Student: The target is a bacterial CBS domain-containing protein: MAHTARILACDVIAVPPTDSVLAACRLMRDKRVGCVLVTEGGRIVGVFTERDLLTRVVPSELPPADTPVSAVMSKEVQSVGADEPVERVFELLSARRFRHVPIVEGGRPIGMVSLSDFAGILREVFAEEAYLRYFVDYCEARPQSR

The starting minibinder is: SELEKEAVFLVAKAIFKSLSEGKDAIIYLNPEMAEILSKIGEVEVDDDGNIIVVINMEKIFTLVKRRVKKKKQ

In silico complex, binder last:
Amino acid sequence: MAHTARILACDVIAVPPTDSVLAACRLMRDKRVGCVLVTEGGRIVGVFTERDLLTRVVPSELPPADTPVSAVMSKEVQSVGADEPVERVFELLSARRFRHVPIVEGGRPIGMVSLSDFAGILREVFAEEAYLRYFVDYCEARPQSR
Amino acid sequence: SELEKEAVFLVAKAIFKSLSEGKDAIIYLNPEMAEILSKIGEVEVDDDGNIIVVINMEKIFTLVKRRVKKKKQ
Repeated sequence: MAHTARILACDVIAVPPTDSVLAACRLMRDKRVGCVLVTEGGRIVGVFTERDLLTRVVPSELPPADTPVSAVMSKEVQSVGADEPVERVFELLSARRFRHVPIVEGGRPIGMVSLSDFAGILREVFAEEAYLRYFVDYCEARPQSR
Repeated sequence: SELEKEAVFLVAKAIFKSLSEGKDAIIYLNPEMAEILSKIGEVEVDDDGNIIVVINMEKIFTLVKRRVKKKKQ
């Protein structure tokens, strides 16, 4: 049976753009996720990730309790419709511009897939953990679009 | 090595293609890639002489659903 991106639906973890970095990080810790969607009016306006914390918040010494996620979030978010082929999600993740791909229906997020989530799927296919690292390294080492 | 990374990438691509088409994943290999990937499963030769690895679509679907279910909790 051919599958669409709908099979990737899951609980969506999101914050409004006015929430602090501290609140977002606590939600990420409590939900054990590496990113949260940033939504306004039910629509995606960005994503805040562990990488944003590491590269934008900490080096700039921004106070997490007083910094809104909108100030440091990634605004380039490309989603896949629930009725699109699952392969479309792989295409976006492999392009290295998009480490997180939301799944949307009617303009609203119904799930999200990260590069690390895909690597987790591959764990059961590969006998060696080193092969999972090869996949992640290959995707991360490719030049970014700028 | 870069060849190992490329071989693993081909497997990943075949997995998503398998889900979209509803067919087993078939990965076509050159001899160098076949040696690398022999560690992850059985390397086969098809009727045309191609070196391949086949990953069952039902296994792929089960793994995806299991991963998604964990994220709902």

Tutor: All structures and mutation effects here are computed predictions, not measurements.

Student: What does K17R do in the first trial?

Tutor: Binder Lys17 rests against target Glu87, and the swap is predicted to be harmless. Arginine adds a salt bridge to that glutamate, apparently to little benefit, so Lys17 stays.

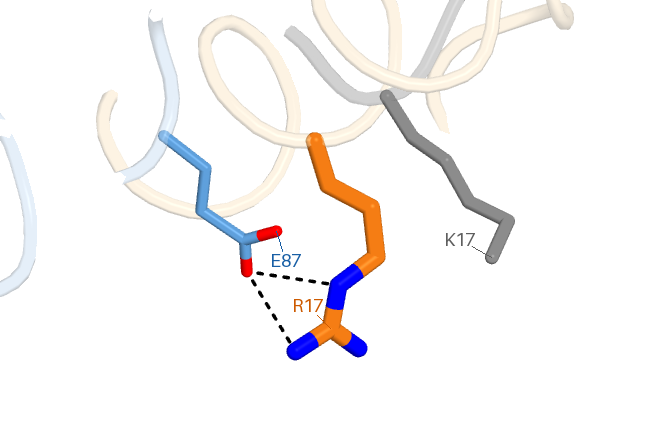
K17R beside target Glu87, with the old side chain gray, the new one orange and target residues blue. The close-ups each come from a single predicted structure, whose polar contacts are dashed; the text follows the consensus of the predictions, so the two can differ.

Student: And E6V?

Tutor: Glu6 has no steady target contact, yet valine is predicted to impair binding and is dropped. The binder's placement becomes uncertain, which the contacts don't explain.

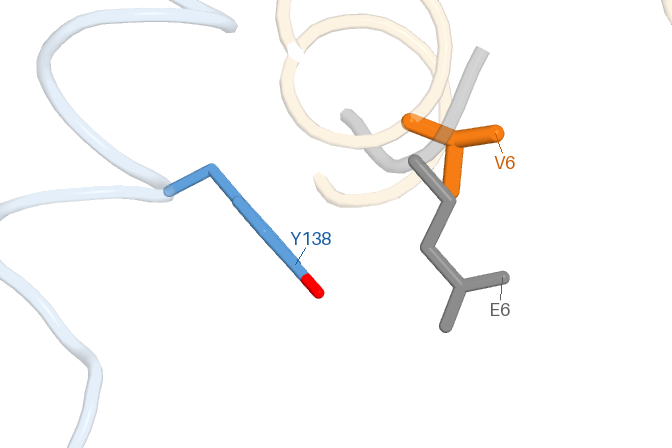
E6V laid onto the earlier pose, near target Tyr138.

Student: What about L19D with K72G?

Tutor: Leu19 touches target Ile7 and Val86 and shares a backbone hydrogen bond with His3, while Lys72 meets target Cys10 and Asp11. The pair is predicted to be harmful, leaving no reliable pose. Burying a charge may be costly, though either mutation could be responsible.

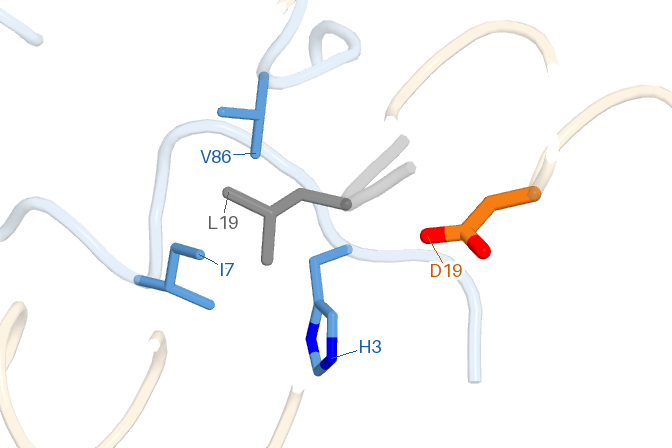
L19D laid onto the earlier pose, with target His3, Ile7 and Val86.

Student: And L19M alone, at that same hydrophobic patch?

Tutor: It is also predicted to impair binding, with no dependable pose. Methionine is nonpolar too, so leucine's branched shape may matter. Leu19 stays.

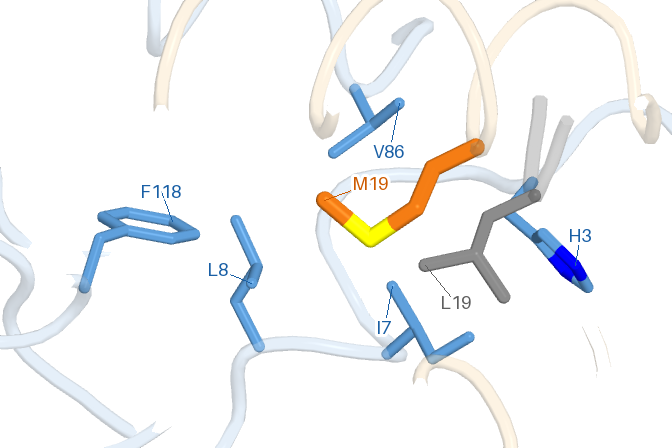
L19M among target His3, Ile7, Leu8, Val86 and Phe118.

Student: What happens with K5V?

Tutor: Lys5 has no regular partner on the target, and predicted binding is unchanged. Valine finds none either, although binder Arg67 gains a hydrogen bond to the backbone of target Ser116. The mutation isn't kept.

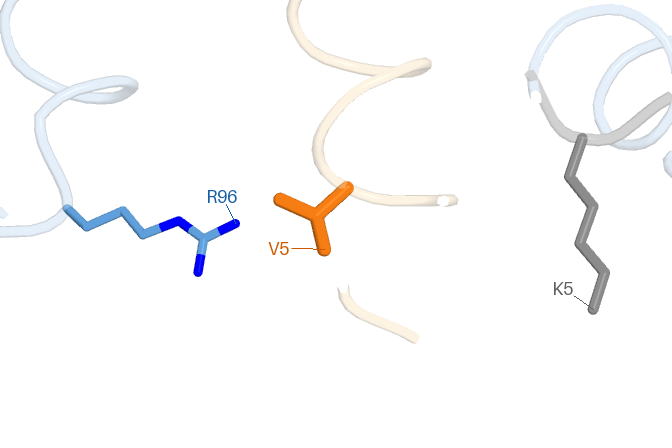
K5V near target Arg96, with the old binder laid onto the new pose.

Student: How about K39A with V64K?

Tutor: Lys39 lacks a lasting contact, while Val64 sits against target Ile121. Together the mutations are predicted to be harmful, and the starting design remains the running best. No clear pose emerges. A charge beside Ile121 is a plausible cause, but isn't tested alone.

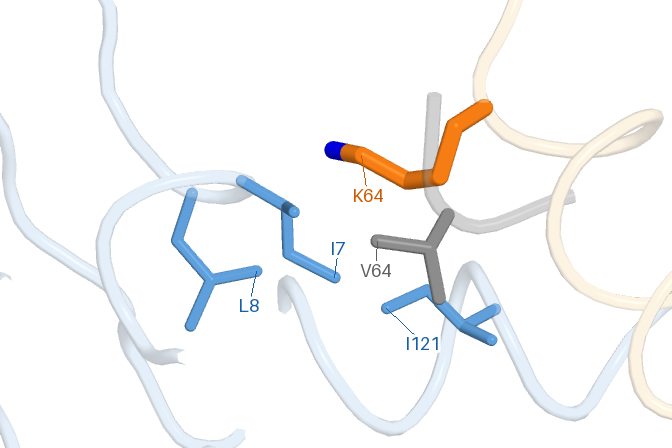
V64K laid onto the earlier pose, with target Ile7, Leu8 and Ile121.

Student: And S1E with M57K?

Tutor: Ser1 has no steady contact, and Met57 grazes target Met1. This pair is predicted to improve binding and becomes the running best. Glu1 makes a backbone hydrogen bond to target Tyr134, while Lys57 still only brushes Met1. The pose shifts: binder Glu4, Phe9 and Ala12 gain target Tyr131, Asp137 and Tyr138 respectively, as some contacts with target Phe90 and Val86 disappear. The new seating may explain the gain, but neither mutation can take sole credit.

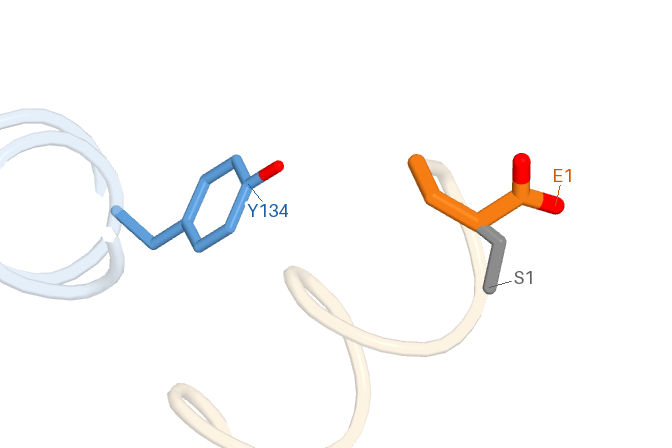
S1E beside target Tyr134, with the old binder laid onto the new pose.

Student: From there, what does V8L do?

Tutor: Val8 nestles among target Phe126, Tyr131, Tyr134 and Phe135. Leucine is predicted to impair binding severely, and the binder can't be placed with confidence. That aromatic pocket probably lacks room for a larger side chain.

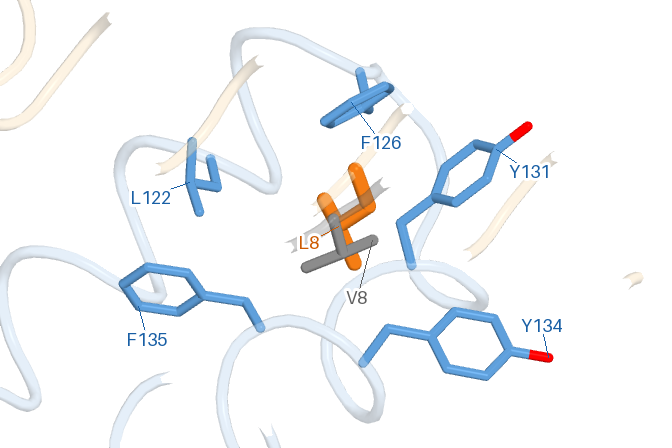
V8L among target Leu122, Phe126, Tyr131, Tyr134 and Phe135.

Student: And F16L?

Tutor: Phe16 contacts target Leu93, Ser94, Leu115, Phe118 and Tyr138. The mutation is predicted to be harmful and leaves the pose uncertain. Leucine likely can't fill this broad, mostly nonpolar site as the ring does.

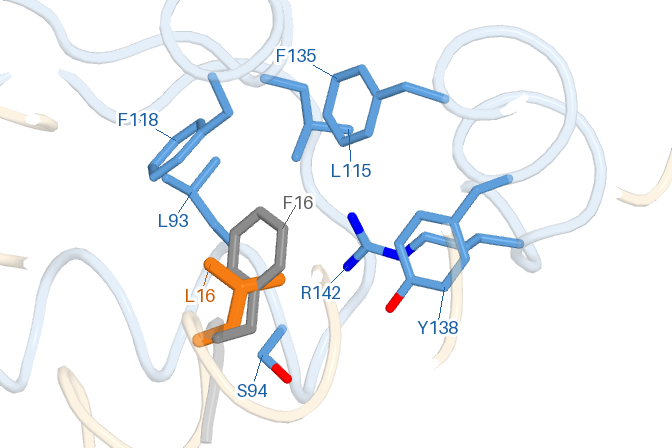
F16L laid onto the earlier pose, with target residues including Leu93, Leu115, Phe118 and Tyr138.

Student: What about F61E with R67Y?

Tutor: Phe61 touches target Met1, His3, Ile7, Val86 and Phe90. Arg67 lies on target Gly120, near the similarly charged Arg123. The combination is predicted to be neutral and isn't kept. In a shifted pose, Glu61 hydrogen-bonds to target His3, while Tyr67 hydrogen-bonds to target Asp117 and covers Gly120 and Ile121. Gains at one position may offset losses at the other.

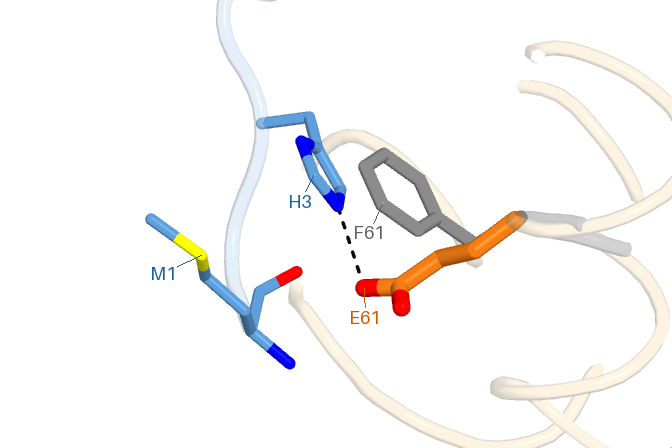
F61E near target Met1 and His3, with the old binder laid onto the new pose.

Student: Suppose F61E comes with I40V instead?

Tutor: Ile40 leans on target Val125 and Phe126, and changing it along with Phe61 is predicted to impair binding. The binder sits differently, with Val40 on target Tyr131 and Glu61 hydrogen-bonded to target His3. Trimming hydrophobic packing in both places may be too much.

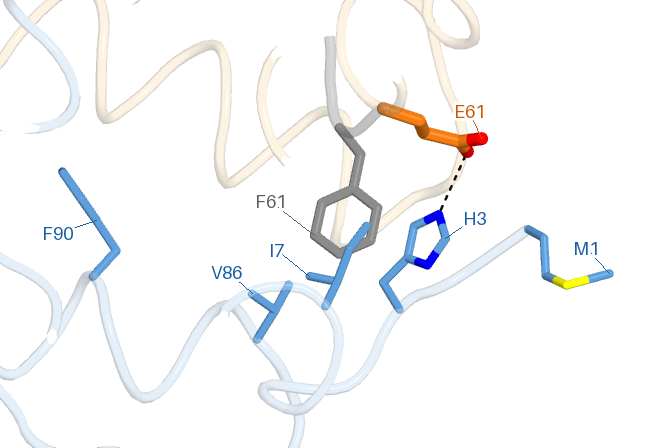
F61E among target Met1, His3, Ile7, Val86 and Phe90.

Student: And F61E by itself?

Tutor: Giving up the ring's contacts is predicted to be harmless, but brings no gain, so Phe61 stays. In a different pose, glutamate touches target Ile7 and hydrogen-bonds to His3, perhaps compensating. This suggests that I40V contributes to the previous trial's loss.

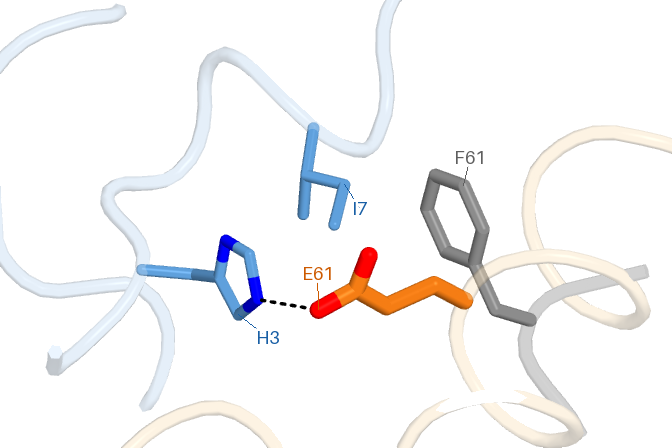
F61E near target His3 and Ile7, with the old binder laid onto the new pose.

Student: What does K23E do?

Tutor: Lys23 sits in a loop without steady target contact. Reversing its charge is predicted to be harmful. Glutamate finds no partner either, but the pose shifts, moving binder Phe9 from target Asp137 to Phe90. Local contacts offer no explanation.

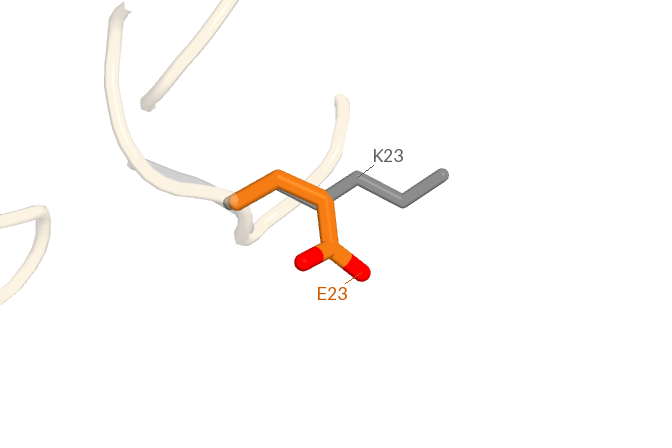
K23E, with the old binder laid onto the new pose and no target residue close enough to draw.

Student: How about I36F with R67I?

Tutor: Ile36 touches target Phe126, and Arg67 is still on target Gly120. Binding is predicted to suffer, and no trustworthy pose results. Phenylalanine might crowd its site, or isoleucine might suit its polar surroundings poorly; the trial can't separate them.

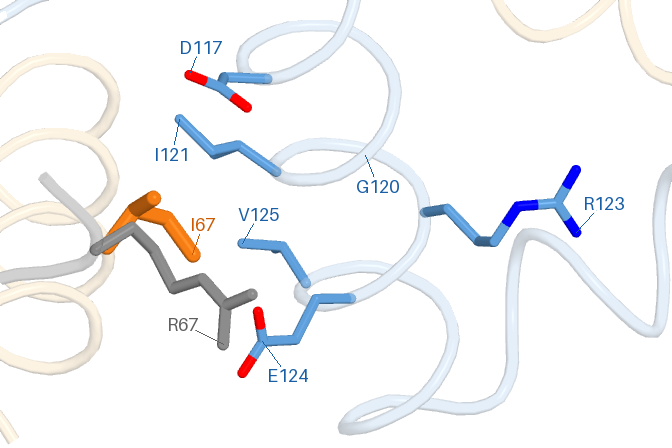
R67I with target residues including Asp117, Gly120, Ile121 and Arg123.

Student: And F9G?

Tutor: Phe9, in the first helix, lies against target Asp137 and Tyr138. Glycine is predicted to be very harmful, leaving the placement unresolved. It removes the ring's packing and probably destabilizes the helix too.

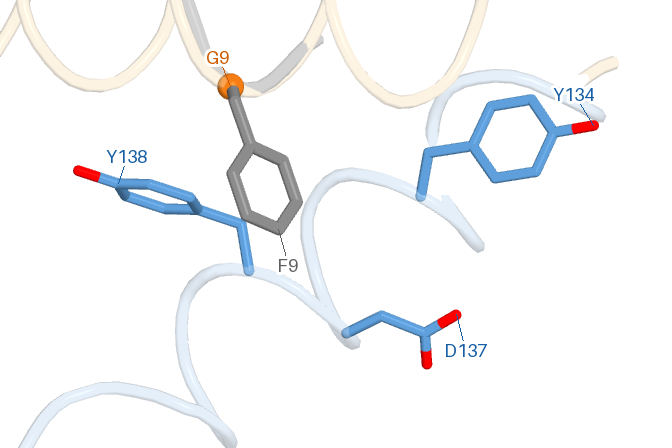
F9G beside target Tyr134, Asp137 and Tyr138.

Student: What about E1L?

Tutor: Glu1 has that backbone hydrogen bond to target Tyr134. Leucine is predicted to impair binding, so Glu1 stays. Leu1 only grazes Tyr134, and binder Phe9 and Ala12 return to target Phe90. Glutamate may help indirectly, since negative charge tends to stabilize the start of a helix.

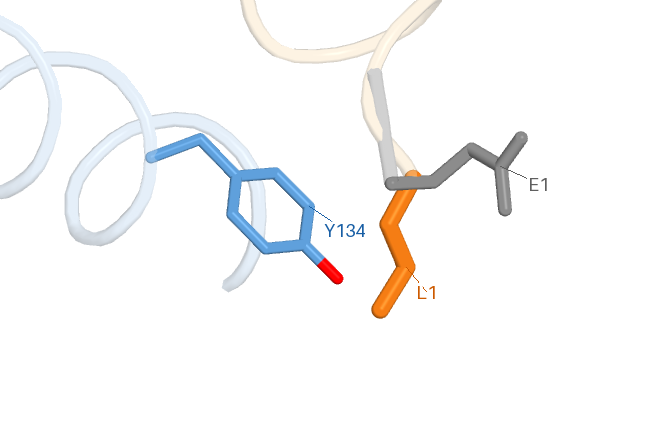
E1L beside target Tyr134, with the old binder laid onto the new pose.

Student: And L19F with K57L?

Tutor: Leu19 now rests on target Phe90 and Phe118, while Lys57 skims target Met1. The pair is predicted to impair binding greatly, with no credible pose. Crowding at position 19 would fit the earlier methionine result, although K57L may contribute.

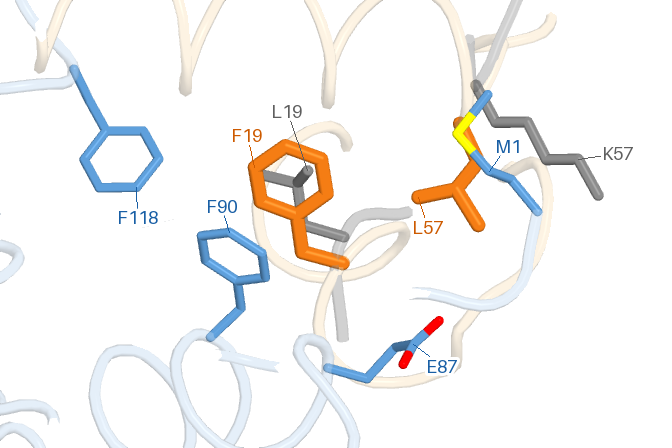
L19F and K57L laid onto the earlier pose, with target Met1, Glu87, Phe90 and Phe118.

Student: What does R67Y do alone?

Tutor: Arg67, in the third helix, touches target Gly120 close to the positive Arg123. Tyrosine is predicted to improve binding greatly and joins the running best. It hydrogen-bonds to target Asp117 and lies across Asp117, Gly120 and Ile121, plausibly replacing repulsion with a snug fit. The pose shifts too: binder Val11 gains target Leu132, Ala12 gains target Phe118 and Leu122, and Glu4 leaves target Tyr131 and Tyr134. Since the same mutation brings no predicted gain alongside F61E, its benefit seems to depend on position 61.

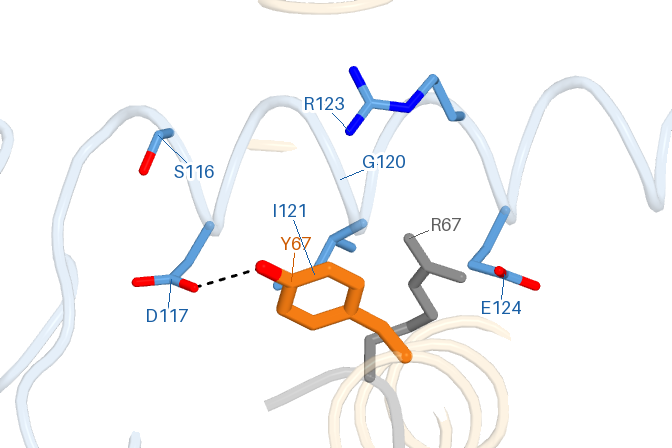
R67Y with target residues including Asp117, Gly120, Ile121 and Arg123.

Student: And E1G on that design?

Tutor: Glu1 no longer has a steady contact, yet glycine is predicted to be very harmful. Gly1 brushes target Tyr134, and in the shifted pose binder Val11 loses target Leu132 while Ile15 loses target Phe118 and Leu122. An indirect effect on the first helix is possible, but position 1's own contacts don't explain the loss.

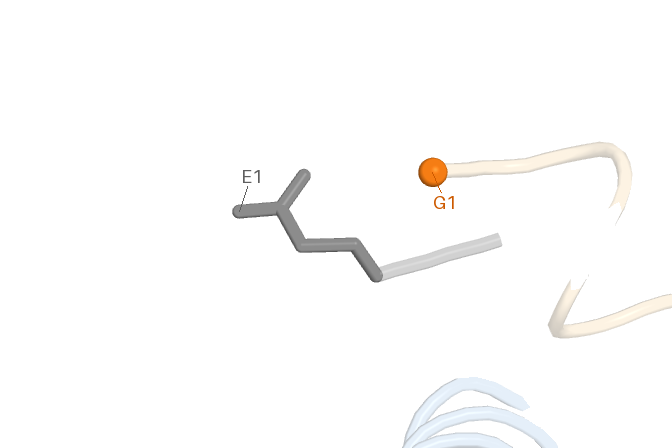
E1G, with the old binder laid onto the new pose and no target residue close enough to draw.

Student: Which design is best overall?

Tutor: The one carrying S1E, M57K and R67Y, which has a confidently modelled interface and is predicted to bind far better than the start: EELEKEAVFLVAKAIFKSLSEGKDAIIYLNPEMAEILSKIGEVEVDDDGNIIVVINKEKIFTLVKRYVKKKKQ

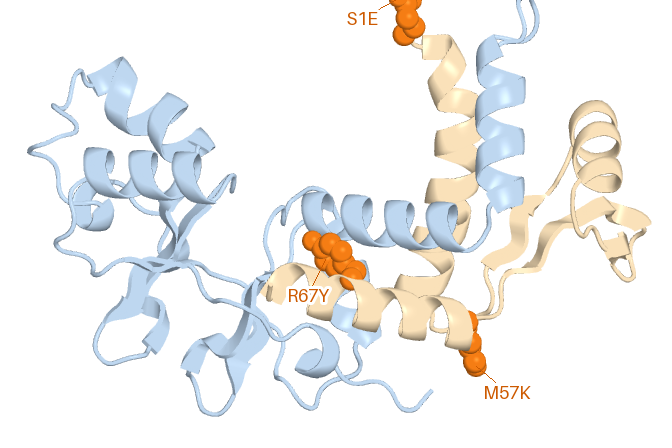
The final complex, with the target pale blue, the binder pale orange and side chains that differ from the start as orange spheres.

Student: So what does this target want from a binder?

Tutor: The predictions favor closely fitted nonpolar side chains along the first helix. Binder Ala12, Ile15, Phe16 and Leu19 cover the target's patch around Phe90, Phe118 and Leu122, while Val8 and Val11 reach target Val136, Phe126 and Leu132. In the third helix, they favor Phe61 against target His3, Ile7 and Val86, Val64 against target Ile121, and especially Tyr67, an uncharged ring that hydrogen-bonds to target Asp117. Salt bridges border this core, including binder Lys70 and Lys71 with target Glu124 and Asp117.

They disfavor enlarging Val8, removing the rings at 9 or 16, reshaping Leu19 and, less certainly, putting a charge at 64. They also favor keeping binder Glu1, Glu6 and Lys23, so a residue without a steady target contact isn't automatically free to change.